# Side-chain requirements of a minibinder against XisI

The target was the bacterial XisI protein.

Target sequence: MAGVKEYPDIIKRLLMEYANIPRAYGQIEMETIFDDAQQRYELLAVGWDGRRRVHGCVIHLDIKGEKVWLQHDSTDAKIAEQLVEMGISKDRLVLGFQPEHVRPDTGFAVN

Starting binder sequence: RRKRVYFFENLTSEDKKELKKLLEKNGEEELAKELDEIFEKAEEDKSARQSPAFLKIMEKIRELLEKQ

Computed backbone of the complex, before any changes:
């Protein structure tokens, strides 16, 4: 089980794993933004599908106090479970994309 | 070892075709029709991808991909 000081490395390794997956179609780059000072970590898709603009957040993770907040997950993968496998216990991981009243039923931290 | 990950809010047109075929191949033709309608509506209004219907379809797709 990881301590808070290990969370940035865990988060960066996970986000780099997804950033390094080639997009099958289009001209789309996967950009990481890592801000250790503000404890904010993002993966963005930036590019084009023909003439259609592709731009948006793919995964967004924050560290708030001693907990990791999964603020956005638009993948077909199980990001929360992968974070647990990498050492962030379920009681330290908040599904921030869900309303607070739903979170007690998830098995993860409420806040 | 997964070769691919779908990024549901950043799909290309070809990705959308693949997800529709996945649903049809697994007997979910009504969901495939709903997905097409949501994608078409999202061209004009991005909030269409925040609907309960879209989220439900995405969860079904996750289940189907796990079975592969």
């Amino acid at each position: 089980m990881a301590g808070v000081k290990e969370y940035p490395d865990i988060i960066k390794r996970l986000l780099m794993e997804y950033a390094n997956i080639p997009r099958a179609y289009g001209q789309i780059e996967m950009e990481t933004i890592f801000d250790d000072a503000q404890q904010r970590y993002e993966l963005l898709a930036v590019g084009w599908d023909g003439r259609r603009r592709v731009h948006g957040c793919v995964i967004h993770l924050d560290i708030k106090g001693e907990k990791v907040w999964l603020q956005h997950d638009s993948t077909d993968a199980k990001i929360a479970e992968q974070l647990v496998e990498m050492g962030i216990s379920k009681d330290r991981l908040v599904l921030g994309f869900q309303p607070e009243h739903v979170r007690p039923d998830t098995g993860f931290a409420v806040n | 070892r997964r070769k691919r990950v779908y990024f549901f809010e950043n799909l290309t047109s070809e990705d959308k075709k693949e997800l529709k075929k996945l649903l049809e191949k697994n007997g979910e033709e009504e969901l495939a029709k709903e997905l097409d309608e949501i994608f078409e509506k999202a061209e004009e209004d991005k909030s269409a991808r925040q609907s309960p219907a879209f989220l439900k379809i995405m969860e079904k797709i996750r289940e189907l991909l796990e079975k592969q």

Binding was never measured; all structures and outcomes described here are computational predictions.

## The helical contacts and the N-terminal loop

The first candidate, carrying binder mutations T12K and E14M, was predicted to be strongly affinity-reducing. T12 had rested against target Y25 and D49, and E14 against the same tyrosine. The mutant could not be placed reliably, so neither mutation could be singled out.

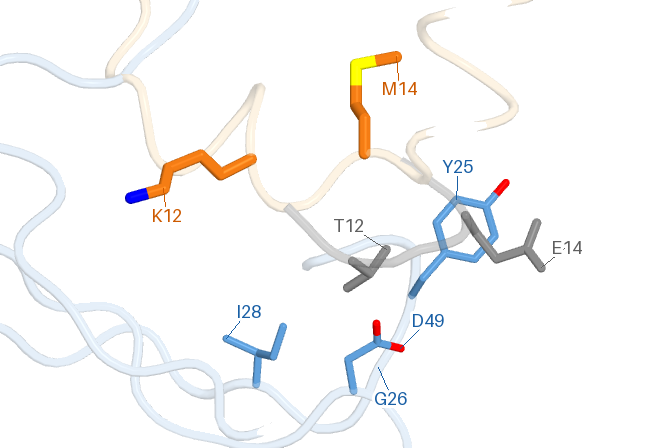
T12K and E14M overlaid on the earlier pose, with old side chains in gray, new ones in orange and target Y25, I28 and D49 in blue. Only one of the repeated predictions is pictured each time, with dashes for its possible hydrogen bonds; a bond that most other predictions lack is treated as absent in the text.

As a variant of the starting design, E43G with L65E was a weaker predicted binder. E43 had formed a salt bridge with target R52, and L65 had touched target D76. No dependable pose emerged, but removing the bridge and bringing a carboxylate near an aspartate were both plausible costs.

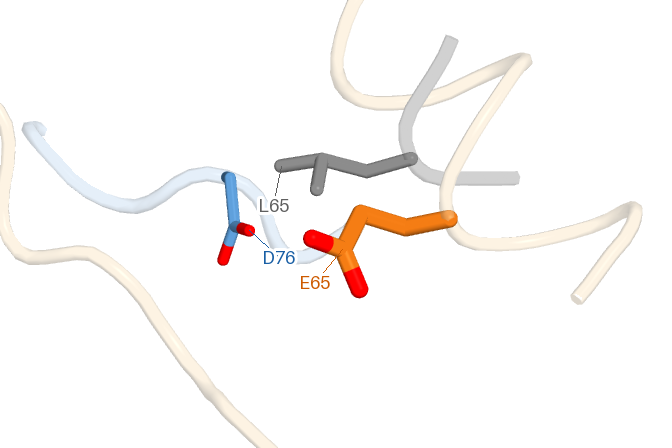
L65E beside target D76.

In comparison to the starting design, the binder carrying N10Q showed a gain in predicted affinity and became the best design so far. This loop residue kept its backbone hydrogen bond to target R23 and its contact with target A45. Glutamine's extra methylene apparently let it also reach target V54 and hydrogen-bond to the backbone of target C57.

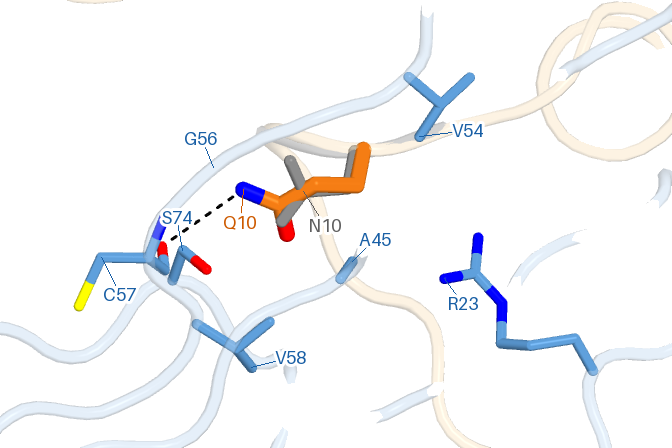
N10Q among target R23, A45, V54 and C57.

For the Y6F and Q10F variant, binding was expected to be weaker than that of the best design so far. F6 preserved the contacts with target D76. F10 spread over the target strand from V54 to V58 but gave up the hydrogen bonds of Q10, while binder D15 lost its salt bridge to target R23 and E9 its hydrogen bond to target H72. Added packing seemingly did not repay the polar losses.

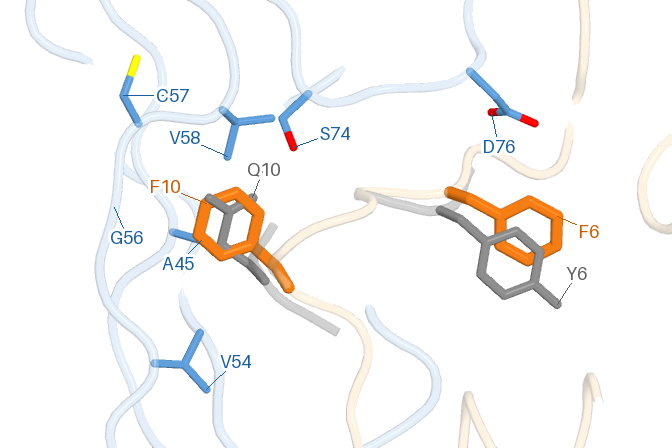
Q10F and Y6F with target A45, V54, V58 and D76.

Introduced into the N10Q design, R4Y and R62K produced a large loss in computed binding. R4 had lain against target A24, while R62, in the fourth helix, had touched target D76 and hydrogen-bonded to the backbone of target T75. Without a trustworthy pose, the cause remained open.

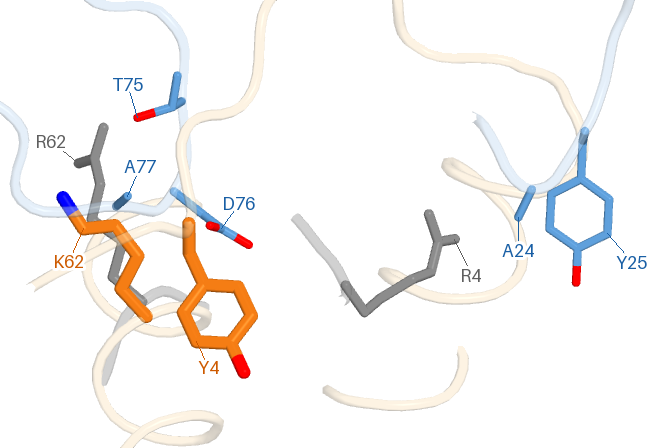
R62K and R4Y overlaid on the earlier pose near target A24, T75 and D76.

Per the model, Q10M with T12K probably impaired recognition severely, leaving the binder's position uncertain. Methionine lacks the amide that had reached the target backbone, and lysine replaced a compact residue beside target Y25 and D49. T12K had now featured in two large losses, though never alone.

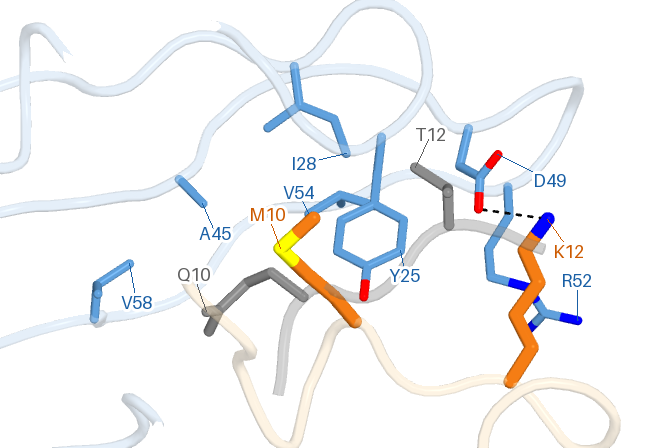
Q10M and T12K with target Y25, A45, D49 and V54.

## Around target R23, Y25 and H72

The pair E9D and D15E was predicted to be affinity-enhancing and was carried forward. The shorter D9 retained the hydrogen bond to target H72 and the contact with target S74. The longer E15, in the first helix, kept the salt bridge to target R23 and also reached target Y25. Nearby, binder F7 gained contact with target L43, and Q10 switched its hydrogen bond from the backbone of target C57 to that of H55. Adjusting length while conserving charge may have improved the fit, although the mutations were not separated.

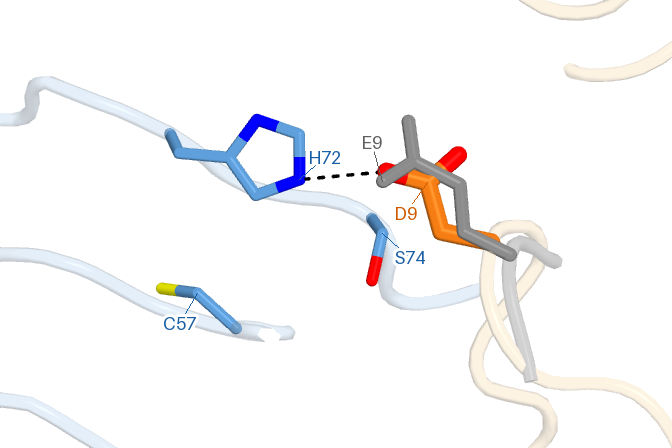
E9D beside target C57, H72 and S74.

As a variant of this new design, R2I with E14Y was modelled as a much weaker binder, with no well-defined pose. Isoleucine could not reproduce the salt bridge from R2 to target D76, and tyrosine added bulk where E14 had met target Y25. Either could have mattered.

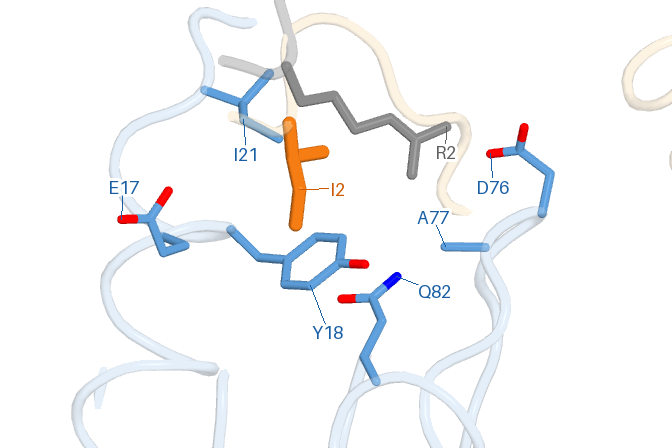
R2I near target I21, D76 and A77.

Compared with the best design so far, the candidate carrying T12S and E18K showed a large loss of predicted affinity. Both original residues had leaned on target Y25, and E18 had also hydrogen-bonded to it. Disruption around that ring was a reasonable inference, but the new contacts could not be established.

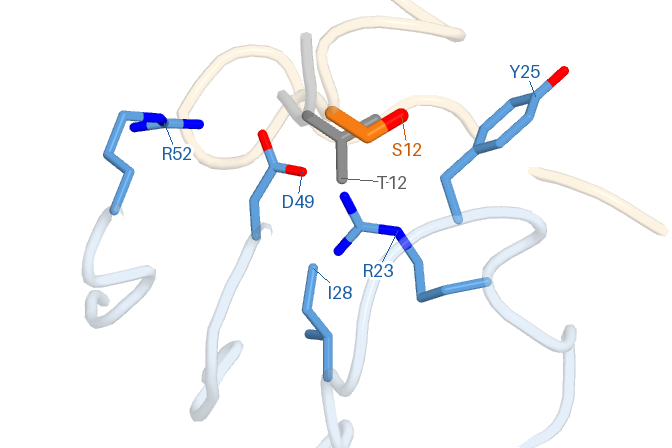
T12S overlaid on the earlier pose near target Y25 and D49.

## The patch at target M30, L43 and V58, and the D76 loop

For the F7Y and R62M variant, binding was expected to be stronger, and both mutations were kept. Y7 sat against the same target residues as F7: R23, M30, L43, V58 and T75. M62 stayed against target D76 but lost the hydrogen bond to the backbone of target T75. These contacts did not explain the gain.

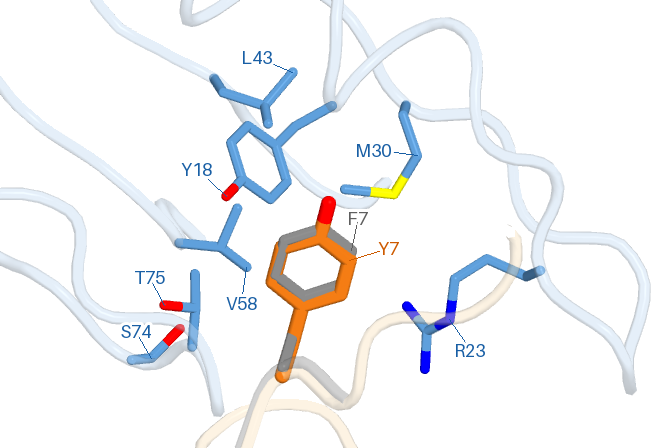
F7Y among target R23, M30, L43, V58 and T75.

Introduced into that design, Y7F and E18Y produced a large loss in predicted binding, and no reliable pose was found. Phenylalanine had already been accommodated at position 7, so suspicion fell more on replacing E18, the hydrogen-bonding partner of target Y25. The reversion may also have contributed.

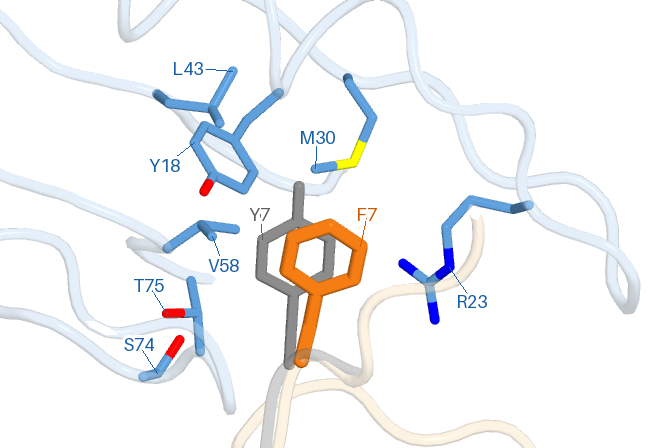
Y7F among target R23, M30, L43 and V58.

According to the model, E15D with L65R probably impaired recognition greatly. D15 still paired with target R23 but no longer reached target Y25, and binder Y7 lost contact with target L43. R65 gained a salt bridge to target D76, which apparently could not compensate.

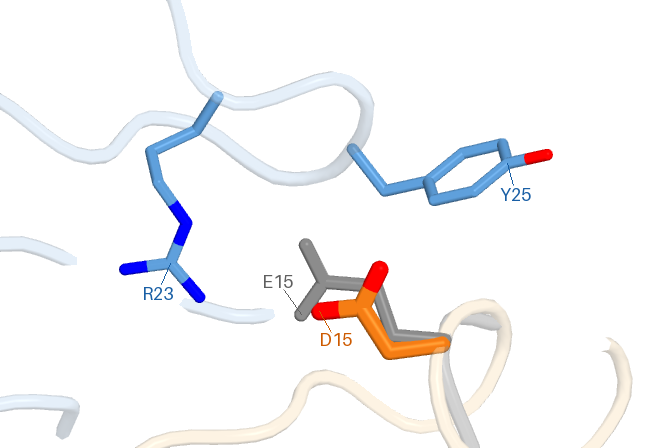
E15D beside target R23 and Y25.

The combination of R2K and Y7Q was computed to be strongly affinity-reducing. K2 preserved the salt bridge to target D76 but left target I21. Q7 hydrogen-bonded to the backbone of target C57 and still touched V58, yet abandoned target R23, M30, L43 and T75. Uncovering this largely nonpolar patch seemed the likelier cost.

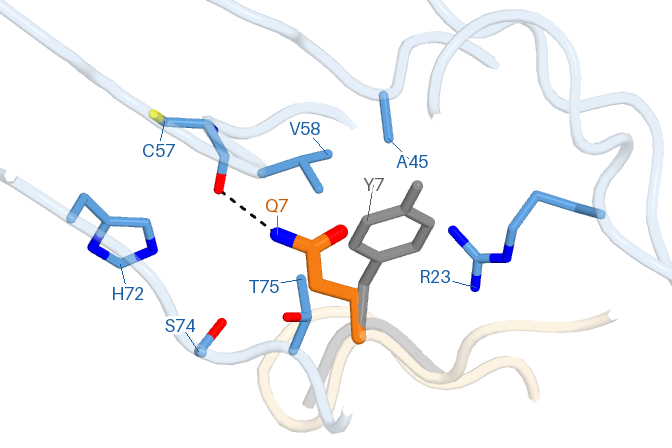
Y7Q with target R23, C57, V58 and T75.

As a variant of the best design so far, Y7W with Q10Y was a far weaker predicted binder. W7 kept the contacts of Y7 and added target Y18. Y10 left target A45, lay along target G56 and C57, and hydrogen-bonded to the target backbone at C57 instead of H55. The contacts offered no clear explanation, although the larger rings may have fitted poorly.

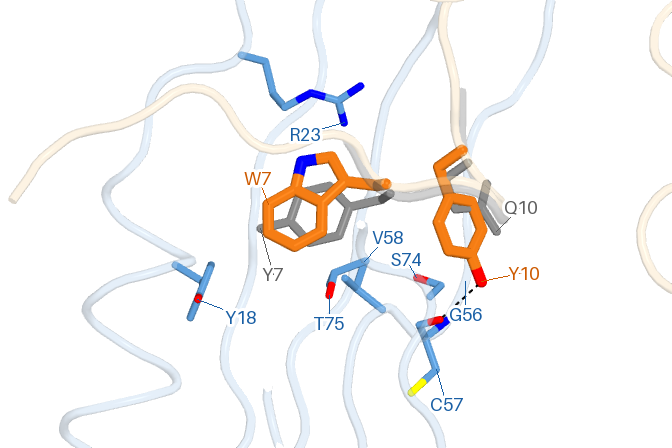
Y7W and Q10Y with target Y18, R23, C57 and V58.

## The third helix and the backbone pairing with target S74 and D76

In comparison to the best design so far, the binder carrying R49Y showed a gain in computed affinity, and the mutation was retained. Neither residue at this third-helix position made a persistent contact with the target. Elsewhere, D9 gained a hydrogen bond to target S74, and Q10 lost its bond to the backbone of target H55. The benefit was presumably indirect.

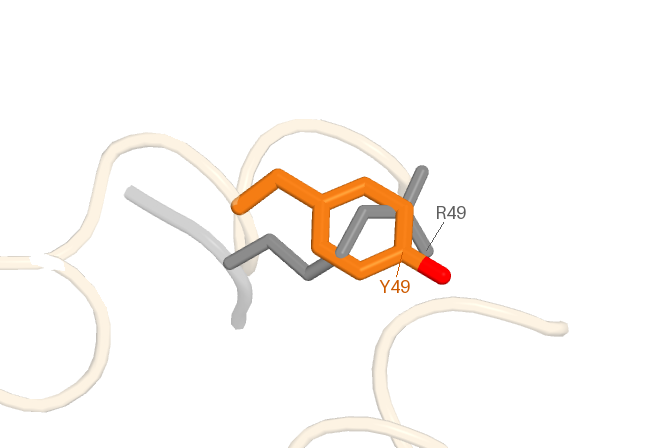
R49Y, with no target residue close enough to be drawn.

For the Y6S variant of that design, binding was expected to be much weaker, and the binder could not be positioned with confidence. Y6 had held target D76 through backbone hydrogen bonds as well as packing. Because serine offers the same backbone groups, this single mutation suggested that the ring itself mattered, perhaps by steadying the loop.

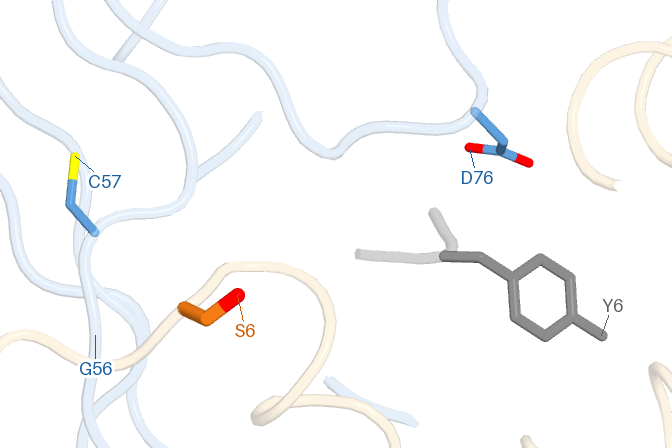
Y6S overlaid on the earlier pose with target G56, C57 and D76.

Introduced together, F8Y and L11M produced a large loss in modelled binding. Y8 maintained the backbone pairing with target S74, and M11, like L11, only grazed target R23. Further away, binder S13 lost a hydrogen bond to target D49, and E14 approached that like-charged aspartate. Binder L65 and E66 lost their contacts with target D76 and K78, respectively, suggesting a wider shift in how the binder sat.

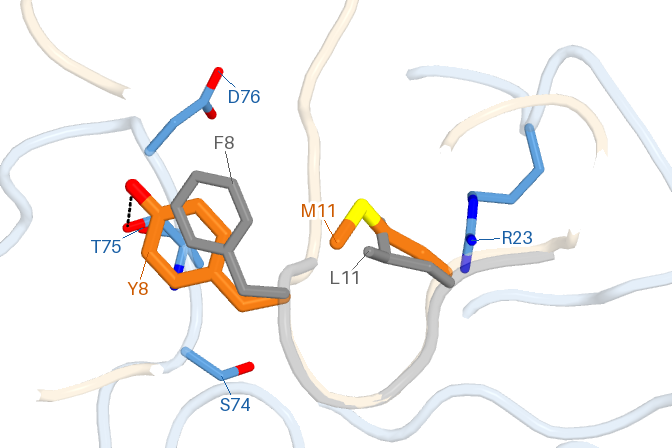
F8Y and L11M with target R23, S74, T75 and D76.

Per the model, Y7F with Q10F probably impaired recognition severely, and it yielded no credible pose. Y7 had covered the patch around target M30, and Q10 had met target R23, A45 and V58. The result echoed the earlier losses with aromatic residues at position 10, each likewise accompanied by another mutation.

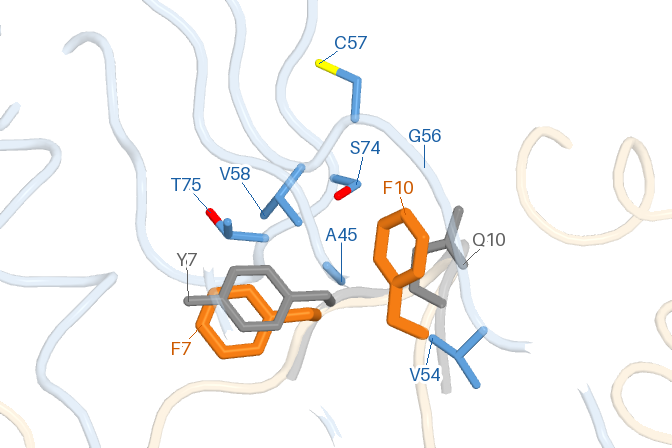
Q10F and Y7F with target A45, V54, V58 and T75.

The pair D9S and E15Q was predicted to be strongly affinity-reducing. D9 had hydrogen-bonded to target H72 and S74, and E15 had formed the salt bridge with target R23. The new geometry was unresolved, but the loss suggested that at least one of these carboxylates was important.

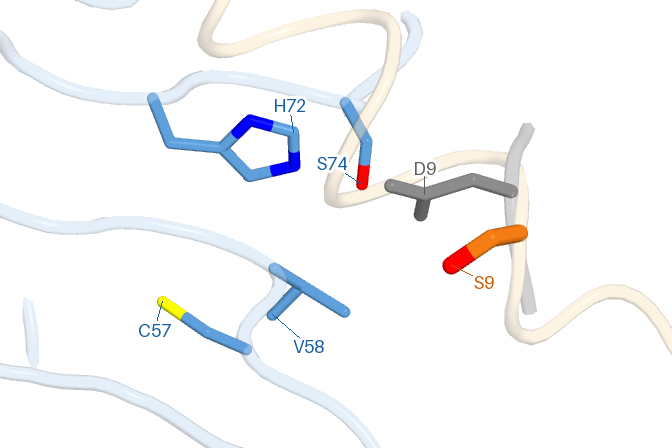
D9S overlaid on the earlier pose near target H72 and S74.

## The interface as a whole

The best design overall carried F7Y, E9D, N10Q, D15E, R49Y and R62M. It was predicted to bind far better than the starting design, through a confidently modelled interface.

Final binder sequence: RRKRVYYFDQLTSEEKKELKKLLEKNGEEELAKELDEIFEKAEEDKSAYQSPAFLKIMEKIMELLEKQ

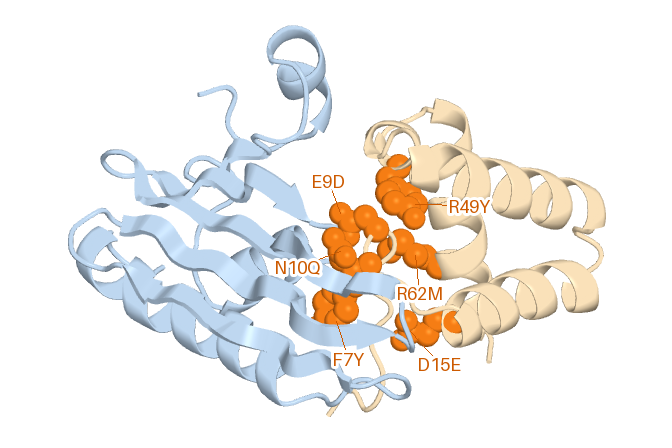
The final complex, with the target in pale blue, the binder in pale orange and side chains that differ from the start as orange spheres.

The predictions favored a binder loop whose backbone paired with target D76 and S74 through Y6 and F8. Within it, they favored an aromatic ring at position 6, tyrosine at 7 over target M30, L43 and V58, aspartate at 9 beside target H72, and glutamine at 10. Further along, the preferred design surrounded target Y25 with T12, E14, E15 and E18, and kept salt bridges from R2, E15, E43 and E66 to target D76, R23, R52 and K78, respectively. Nonpolar M62 and L65 lay against target D76, while Y49 helped without a steady target contact.

The predictions disfavored serine at binder position 6 and, on the weaker evidence of paired mutations, glutamine or tryptophan at 7, aromatics or methionine at 10, charged residues at 65, replacement of T12, E14 or E18, and removal of the salt-bridging charges. Added contacts alone were a poor guide: at the interface, the model rewarded mostly modest changes that preserved the existing polar interactions.